# A minibinder against a Xanthomonas DUF4189 protein

The target was a DUF4189 domain-containing protein from Xanthomonas, possibly represented here by a single domain. Its site consisted mainly of β-strands, bordered by loops and part of a helix.

Target sequence: MSAPPPRPTGEWIKTWVAIVNADSTQEAWASSRMLSKEQAEDDALDQCRVAGYKGCTVTFTYRNQCVAISSPSSGATQGGIAGRADLAKAKSAAVGICKKNGGSGCSVIYSECSEPVFKKF

Starting minibinder, 94 residues: QAKSKISLSFLTFLVLLATLYARQYKKGGRGSAALLELEEQIRRYLRRYGIDPDEFFAYAEEAADDLDLGDDDDDFEFSFDFDFLRALLPPPPP

Predicted structure:
């Protein structure tokens, strides 16, 4: 005979990432582990604006996954973007696209993950 | 410290905008309220930089045809062309 399963004490909540760019810089700001799309966007926008930049614009959002973007250093003009449940797989897929397109020196220029968080009742 | 700093070129920024549009286009289709709102925001932004929004959206819709996208949590991937995106920019000053 086995014991009954324990009662749940909370729930896993999928979280969001938002990425914001500004007009006058090559820097970007990322939120992570935000409970809503709007919260993720507002947090990243605030980071950009507090840093003193103009034209802060949401450039990407995603939920409960890992994202990677690749770029070649030479040999081609095409890069890759991939989303996967695992960061290593996302990076590998993005770099693979860059190489398939004929790129040399393909490298990851952006990667981030947004995993679920546990929220107690 | 959970925040990350990343260096993004303006061309990488255009890739991310195109990806955001393509994913919403594939999910909701032409004419959805969410897509129309996103489109309006992108149009205002692109015009500040002298980028023809119609050319940008044509590219993003072509990218959506290449996306393997399901629900919010599904895997996705596609390639993008830095030279095409660079050509959308106005010529640099002399």
């Amino acid at each position: 005979m086995s014991a009954p399963p324990p009662r749940p004490t909370g729930e896993w909540i999928k979280t969001w990432v938002a990425i914001v760019n500004a007009d006058s810089t090559q820097e970007a700001w990322a939120s992570s582990r935000m409970l809503s799309k709007e919260q993720a966007e507002d947090d990243a926008l605030d980071q950009c604006r507090v840093a003193g930049y103009k034209g802060c614009t949401v450039t990407f959002t995603y939920r409960n996954q890992c994202v990677a973007i690749s770029s070649p250093s030479s040999g081609a003009t095409q890069g890759g973007i991939a989303g996967r449940a695992d960061l290593a797989k996302a990076k590998s897929a993005a770099v693979g696209i860059c190489k398939k397109n004929g790129g040399s020196g393909c490298s990851v220029i952006y990667s981030e993950c947004s995993e679920p968080v546990f929220k107690k009742f | 410290q959970a925040k990350s700093k990343i260096s993004l070129s303006f061309l990488t920024f255009l890739v991310l905008l195109a990806t955001l549009y393509a994913r919403q286009y594939k999910k909701g289709g032409r004419g959805s309220a969410a897509l129309l709102e996103l489109e309006e925001q992108i149009r205002r932004y692109l015009r500040r930089y002298g980028i023809d929004p119609d050319e940008f959206f044509a590219y993003a819709e072509e990218a959506a045809d290449d996306l393997d996208l399901g629900d919010d949590d599904d895997d996705f991937e596609f390639s993008f062309d830095f030279d095409f995106l660079r050509a959308l920019l106005p010529p640099p000053p002399p």

The binder began with one strand paired at target Ala28 and another at target Ile81 and Gly83, while helices lay over target Asn21, Thr59 and Phe60. All structures were computed, and all effects on binding were estimated from those models rather than measured. Each mutant carried one replacement in the reference, the best binder up to that point.

## The first strand, the first helix and their surroundings

I6M was predicted to be harmless and was not kept. Binder Ile6 had packed against target Tyr110 and formed a backbone hydrogen bond with target Ala28. Methionine only brushed these residues, but new contacts elsewhere, including binder Leu16 with target Tyr110, may have compensated.

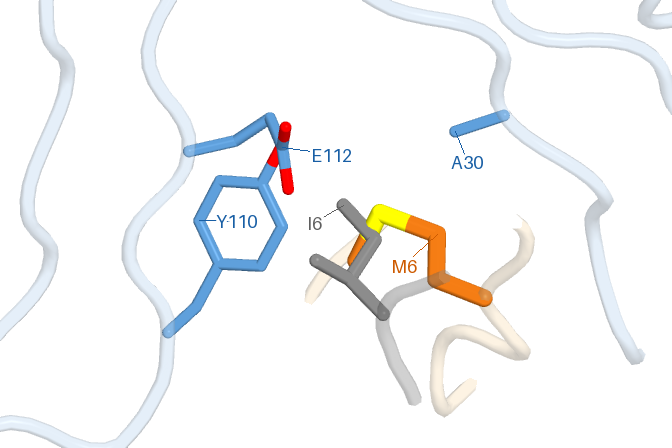
I6M near target Ala30, Tyr110 and Glu112, with the old binder laid onto the new pose, the old side chain gray, the new one orange and target residues blue. These views use one predicted model apiece and draw its polar contacts as dashes; the text counts only contacts that most of the models share.

With F13I, predicted affinity rose, and this mutant became the reference. Phenylalanine had rested on target Asn21 and Thr59, which isoleucine scarcely reached. The benefit may have come from the helix settling differently, since binder Val15, Leu16 and Leu17 gained packing on target Ile69, Tyr110 and Phe60, respectively.

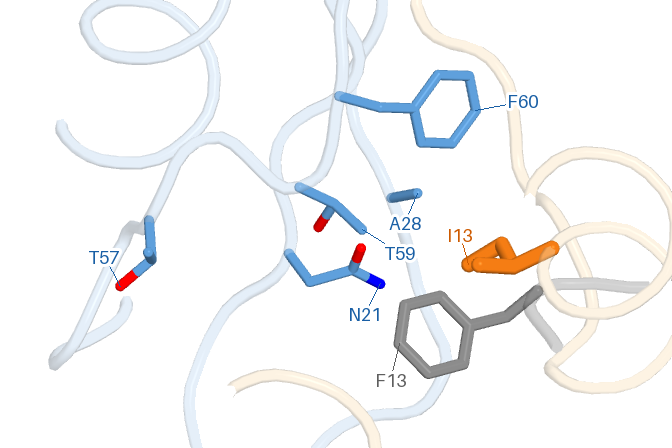
F13I among target Asn21, Ala28, Thr59 and Phe60.

D81H, in a binder loop, left predicted affinity about level and was set aside. Histidine preserved the aspartate's packing on target Gln78 and added a hydrogen bond to it. Such a bond may do little more than replace one to water.

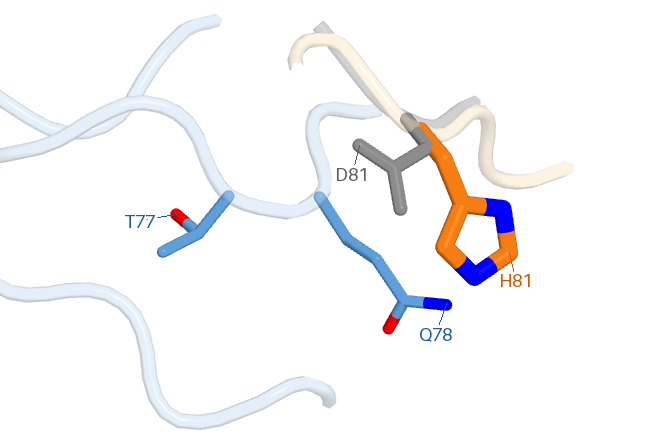
D81H beside target Thr77 and Gln78.

L17W brought neither a predicted gain nor a loss, so leucine stayed. On the first helix, leucine had contacted target Thr59 and Phe60, whereas tryptophan lay on target Thr57 and Thr59. The larger ring apparently traded one patch of surface for another.

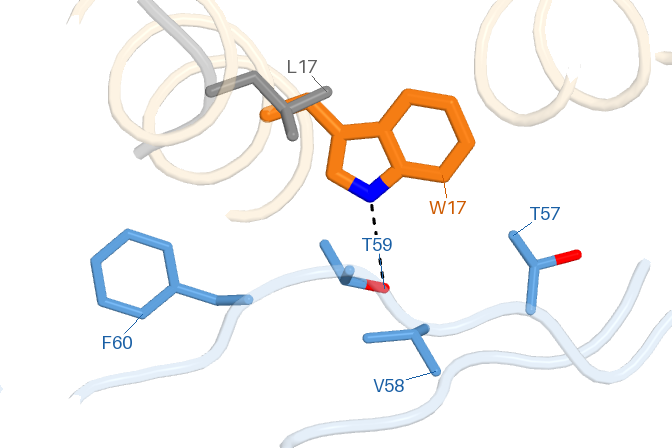
L17W against target Thr57, Thr59 and Phe60.

A2N was not expected to alter affinity and was dropped. Alanine, near the binder's N-terminus, had no stable partner. Asparagine reached target Met34, but this peripheral contact seemed to count for little.

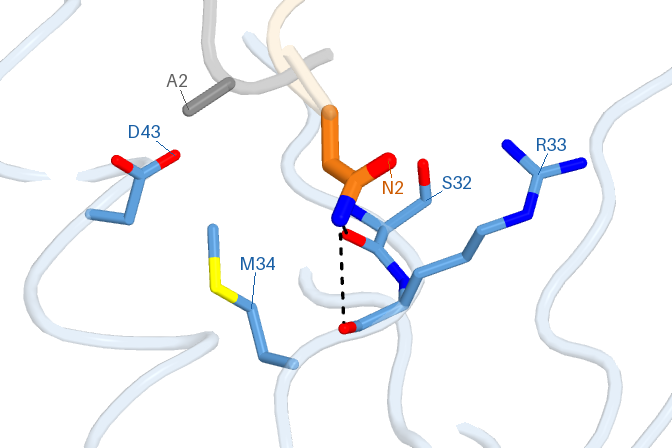
A2N near target Ser32, Arg33 and Met34.

## The second strand and its flanking loops

F76I produced a predicted loss and was rejected. The binder's phenylalanine had covered target Val67, Ile81, Ala82 and Gly83. Isoleucine retained the backbone hydrogen bonds to target Gly83 and Arg84 but none of that packing. Strand pairing alone therefore seemed insufficient, and a short, branched side chain probably could not span this nonpolar patch as the ring did.

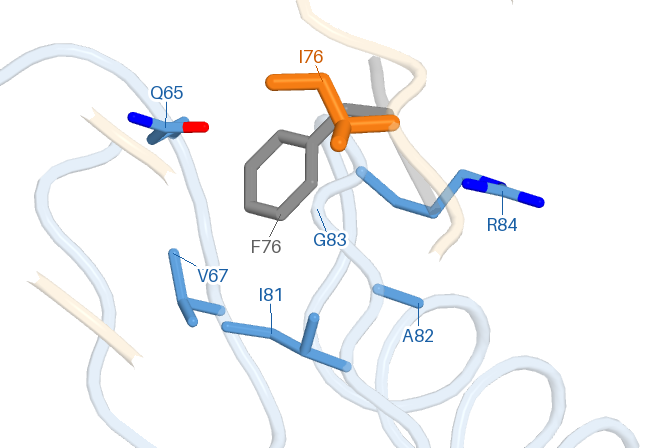
F76I over target Val67, Ile81, Ala82 and Gly83.

Next door, D75K was predicted to be harmless, and the reference stood. Aspartate had lain against target Arg84 without a salt bridge, while lysine merely grazed target Gly83. Tolerance of the reversed charge suggested that this loop position contributed little electrostatically.

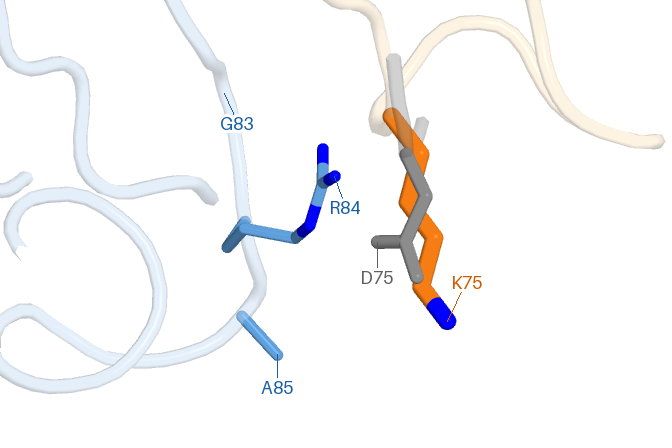
D75K near target Gly83, Arg84 and Ala85.

Predicted affinity held steady with D81N, which was not adopted. Asparagine gave up the aspartate's packing on target Gln78, keeping only a faint touch there and at target Thr77. Together with the histidine result, this suggested that neither charge nor close contact was needed.

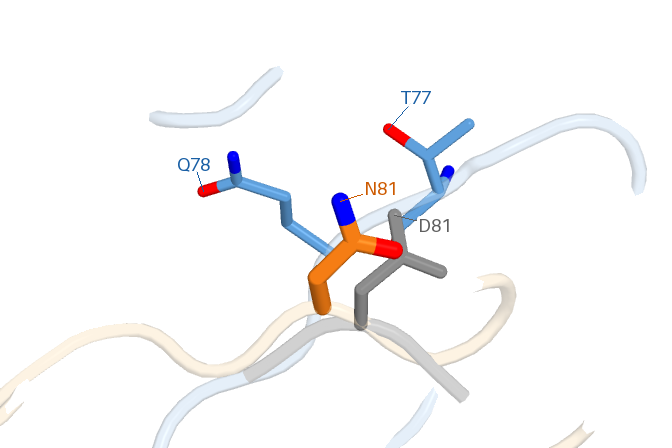
D81N next to target Thr77 and Gln78.

F80N was expected to reduce affinity greatly and was discarded. Phenylalanine had packed on target Ile81 while its backbone bonded to target Gly79. Asparagine lost both interactions, and binder Phe76 also lost contact with target Ile81. A small polar group may have failed to anchor this loop, loosening the adjoining strand.

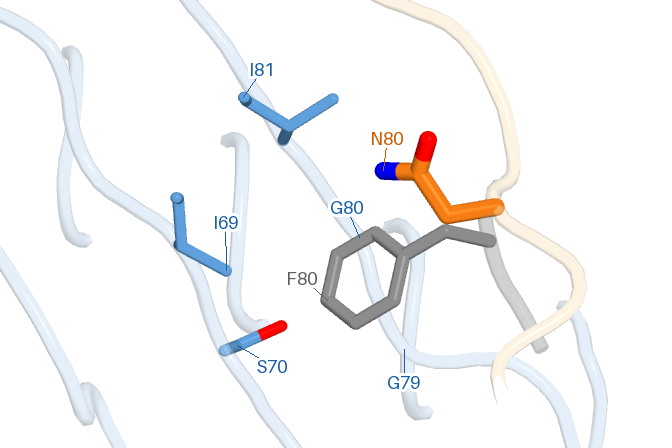
F80N near target Ile69, Gly79, Gly80 and Ile81.

## The helical contacts and nearby loops

I13H yielded a predicted gain and became the reference. Where isoleucine had hardly touched, histidine packed against target Asn21 and Thr59 and hydrogen-bonded to both. Binder Tyr45 also gained a hydrogen bond to target Asn21 and packing on target Thr57. A compact polar ring plausibly suited these amide and hydroxyl groups better than either hydrophobic predecessor.

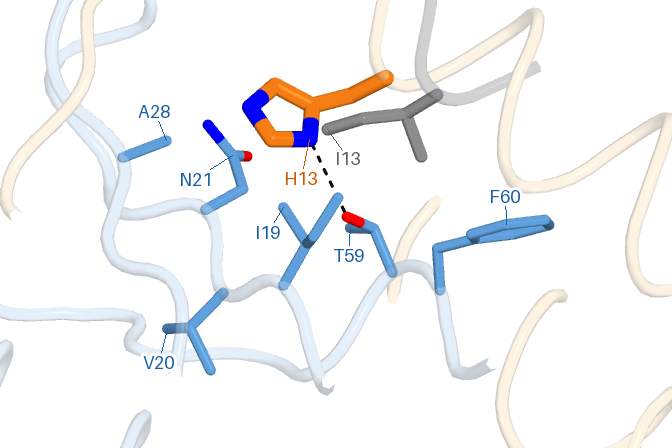
I13H among target Asn21, Ala28, Thr59 and Phe60.

S9N made no appreciable difference to predicted affinity and was not retained. The loop serine had skimmed target Thr25, and asparagine leaned on target Gln26. Any benefit may have been offset as binder Leu8 lost its packing on target Tyr110.

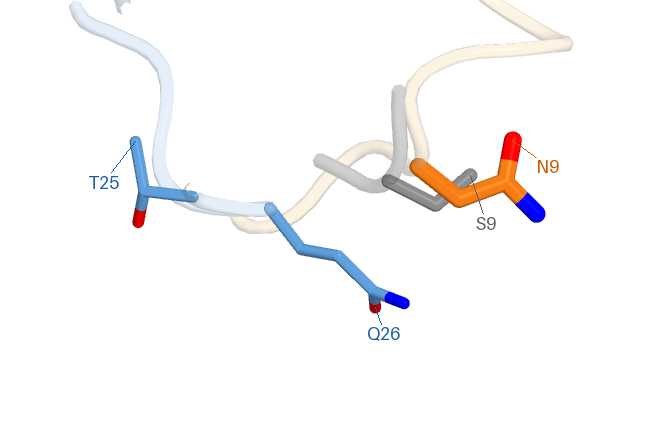
S9N beside target Thr25 and Gln26.

K3V was predicted to be harmless, leaving the reference unchanged. Lysine and valine both packed on target Gln47, so this contact near the binder's N-terminus apparently required neither length nor charge.

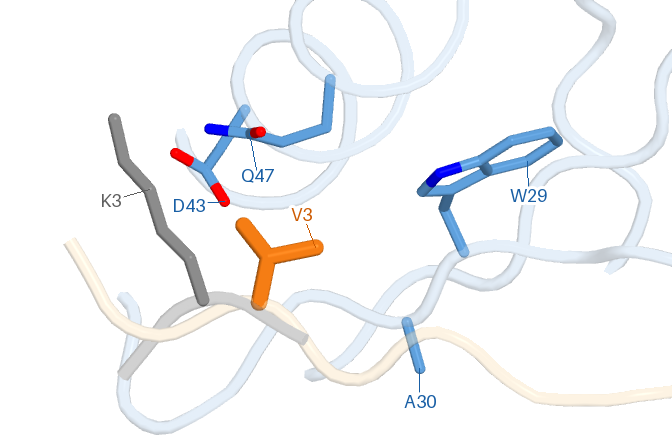
K3V near target Trp29, Asp43 and Gln47.

For F82A, predicted affinity barely moved, and phenylalanine was kept. Alanine preserved the backbone hydrogen bond with target Thr77 but shed the ring's packing on target Ser71, Pro72 and Gly79. Binder Phe80 also left target Ile81, while binder Val15 moved against it, perhaps in compensation. Not every aromatic contact was needed.

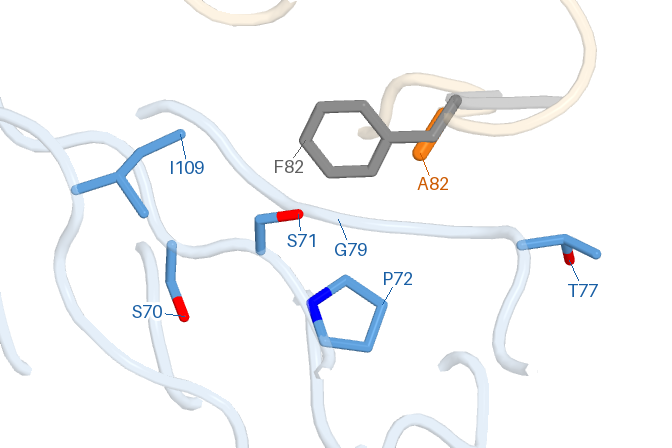
F82A near target Ser71, Pro72, Thr77 and Gly79.

Y45Q, on the second helix, caused a large predicted loss and was rejected. Tyrosine had hydrogen-bonded to target Asn21 and packed across it and target Thr57 and Thr59. Glutamine kept only the Thr57 contact and bonded to the backbone of target Val58, while binder Arg48 lost its hold on target Gly55. The new bond apparently could not replace a broad ring with a well-placed hydroxyl.

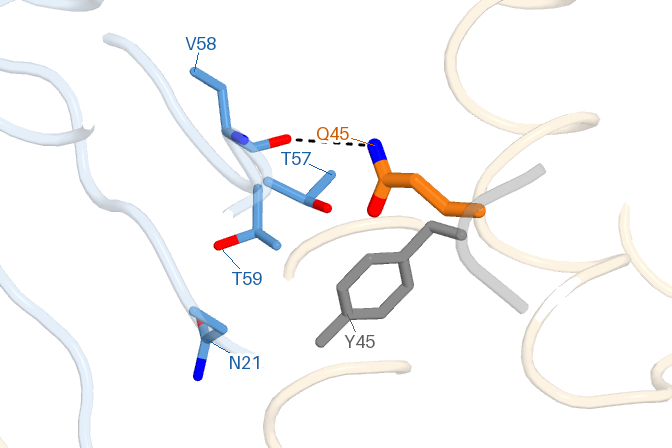
Y45Q against target Asn21, Thr57, Val58 and Thr59.

## Along the first strand

S7H was predicted to be helpful and was carried forward as the reference. Serine had hydrogen-bonded to the backbone of target Gln26, whereas histidine only lightly touched target Gln26, Glu27 and Ile109. Other interactions disappeared too, including the bond from binder His13 to target Asn21. The contacts did not explain the gain.

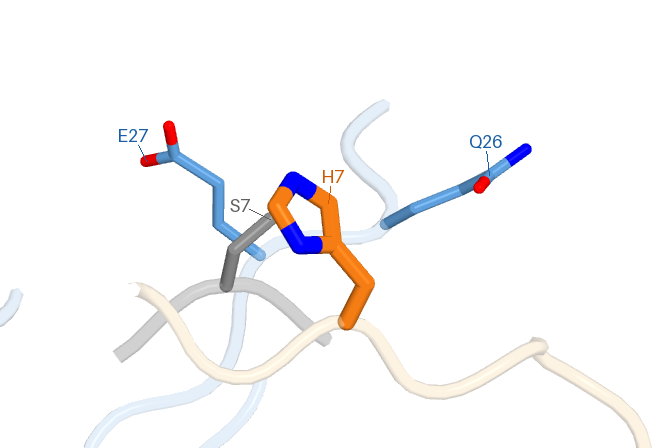
S7H beside target Gln26 and Glu27.

Predicted affinity fell sharply with I6G, so isoleucine remained. Glycine lost the packing on target Ala28 and Tyr110 and the backbone hydrogen bond to Ala28. Methionine had been tolerated despite also losing close contact, so the likelier cause was the absence of a side chain, which could leave the strand too flexible.

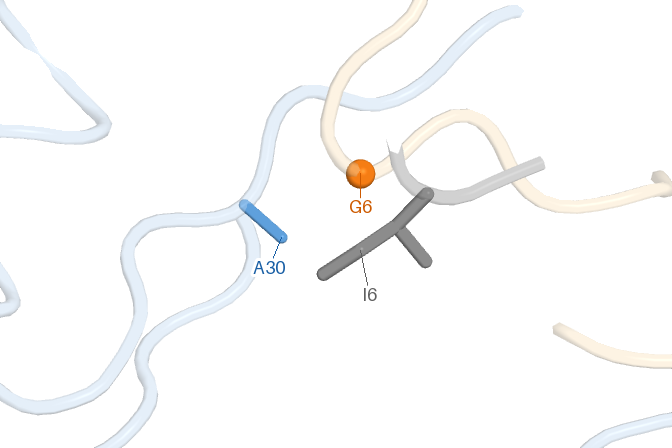
I6G near target Ala30, with the old binder laid onto the new pose.

L8F was predicted to be very harmful and was discarded. Phenylalanine kept leucine's packing on target Ala28 and Ile109 and its backbone bond with target Gln26, and it also reached target Ile19, Ile69 and Tyr110. Elsewhere, binder Tyr49 lost its hydrogen bond to target Asp23, and binder Glu77 left target Ala82. The ring may have been too bulky, displacing other parts of the interface despite its extra contacts.

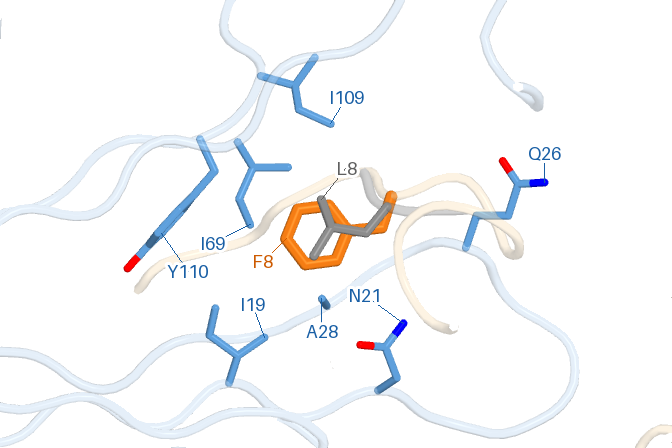
L8F among target Ile19, Ala28, Ile69, Ile109 and Tyr110.

## The interface as a whole

The best design was S7H/F13H, with position 13 reached by way of isoleucine. Its predicted binding was far better than that of the starting design, and its interface was modelled with confidence.

Final sequence: QAKSKIHLSFLTHLVLLATLYARQYKKGGRGSAALLELEEQIRRYLRRYGIDPDEFFAYAEEAADDLDLGDDDDDFEFSFDFDFLRALLPPPPP

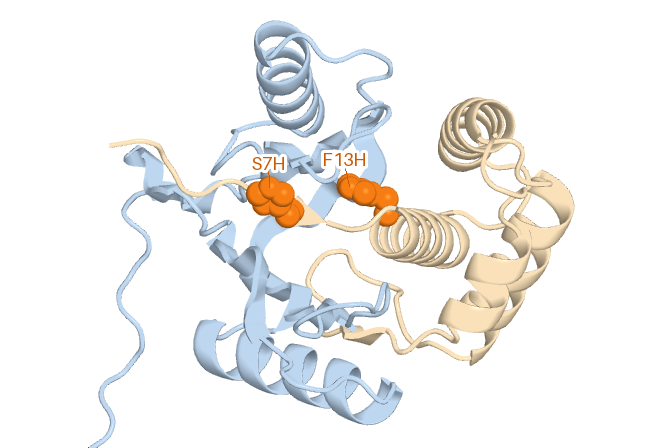
The final complex, with the target pale blue, the binder pale orange and side chains that differ from the start as orange spheres.

The predictions favored a binder paired with the target backbone in two places, at Gln26 and Ala28 and at Ile81 and Gly83, with well-fitted side chains alongside. On the binder's first strand, they favored isoleucine or methionine over glycine at position 6, histidine over serine at 7, and leucine over the bulkier phenylalanine at 8. On the second, they favored Phe76 across the target's nonpolar patch around Val67 and Ile81. Binder Phe80 was strongly preferred to asparagine, although it had no steady target contact in the final model and may partly have supported the loop's shape.

Over target Asn21 and Thr59, the predictions favored rings that could both pack and hydrogen-bond, namely binder His13 and Tyr45. Binder positions 2, 3, 9, 17, 75, 81 and 82 tolerated the replacements tried. The changes to avoid, on these predictions, were removing the rings at 45, 76 or 80, stripping the side chain from 6, and enlarging 8 to phenylalanine for the sake of more contact.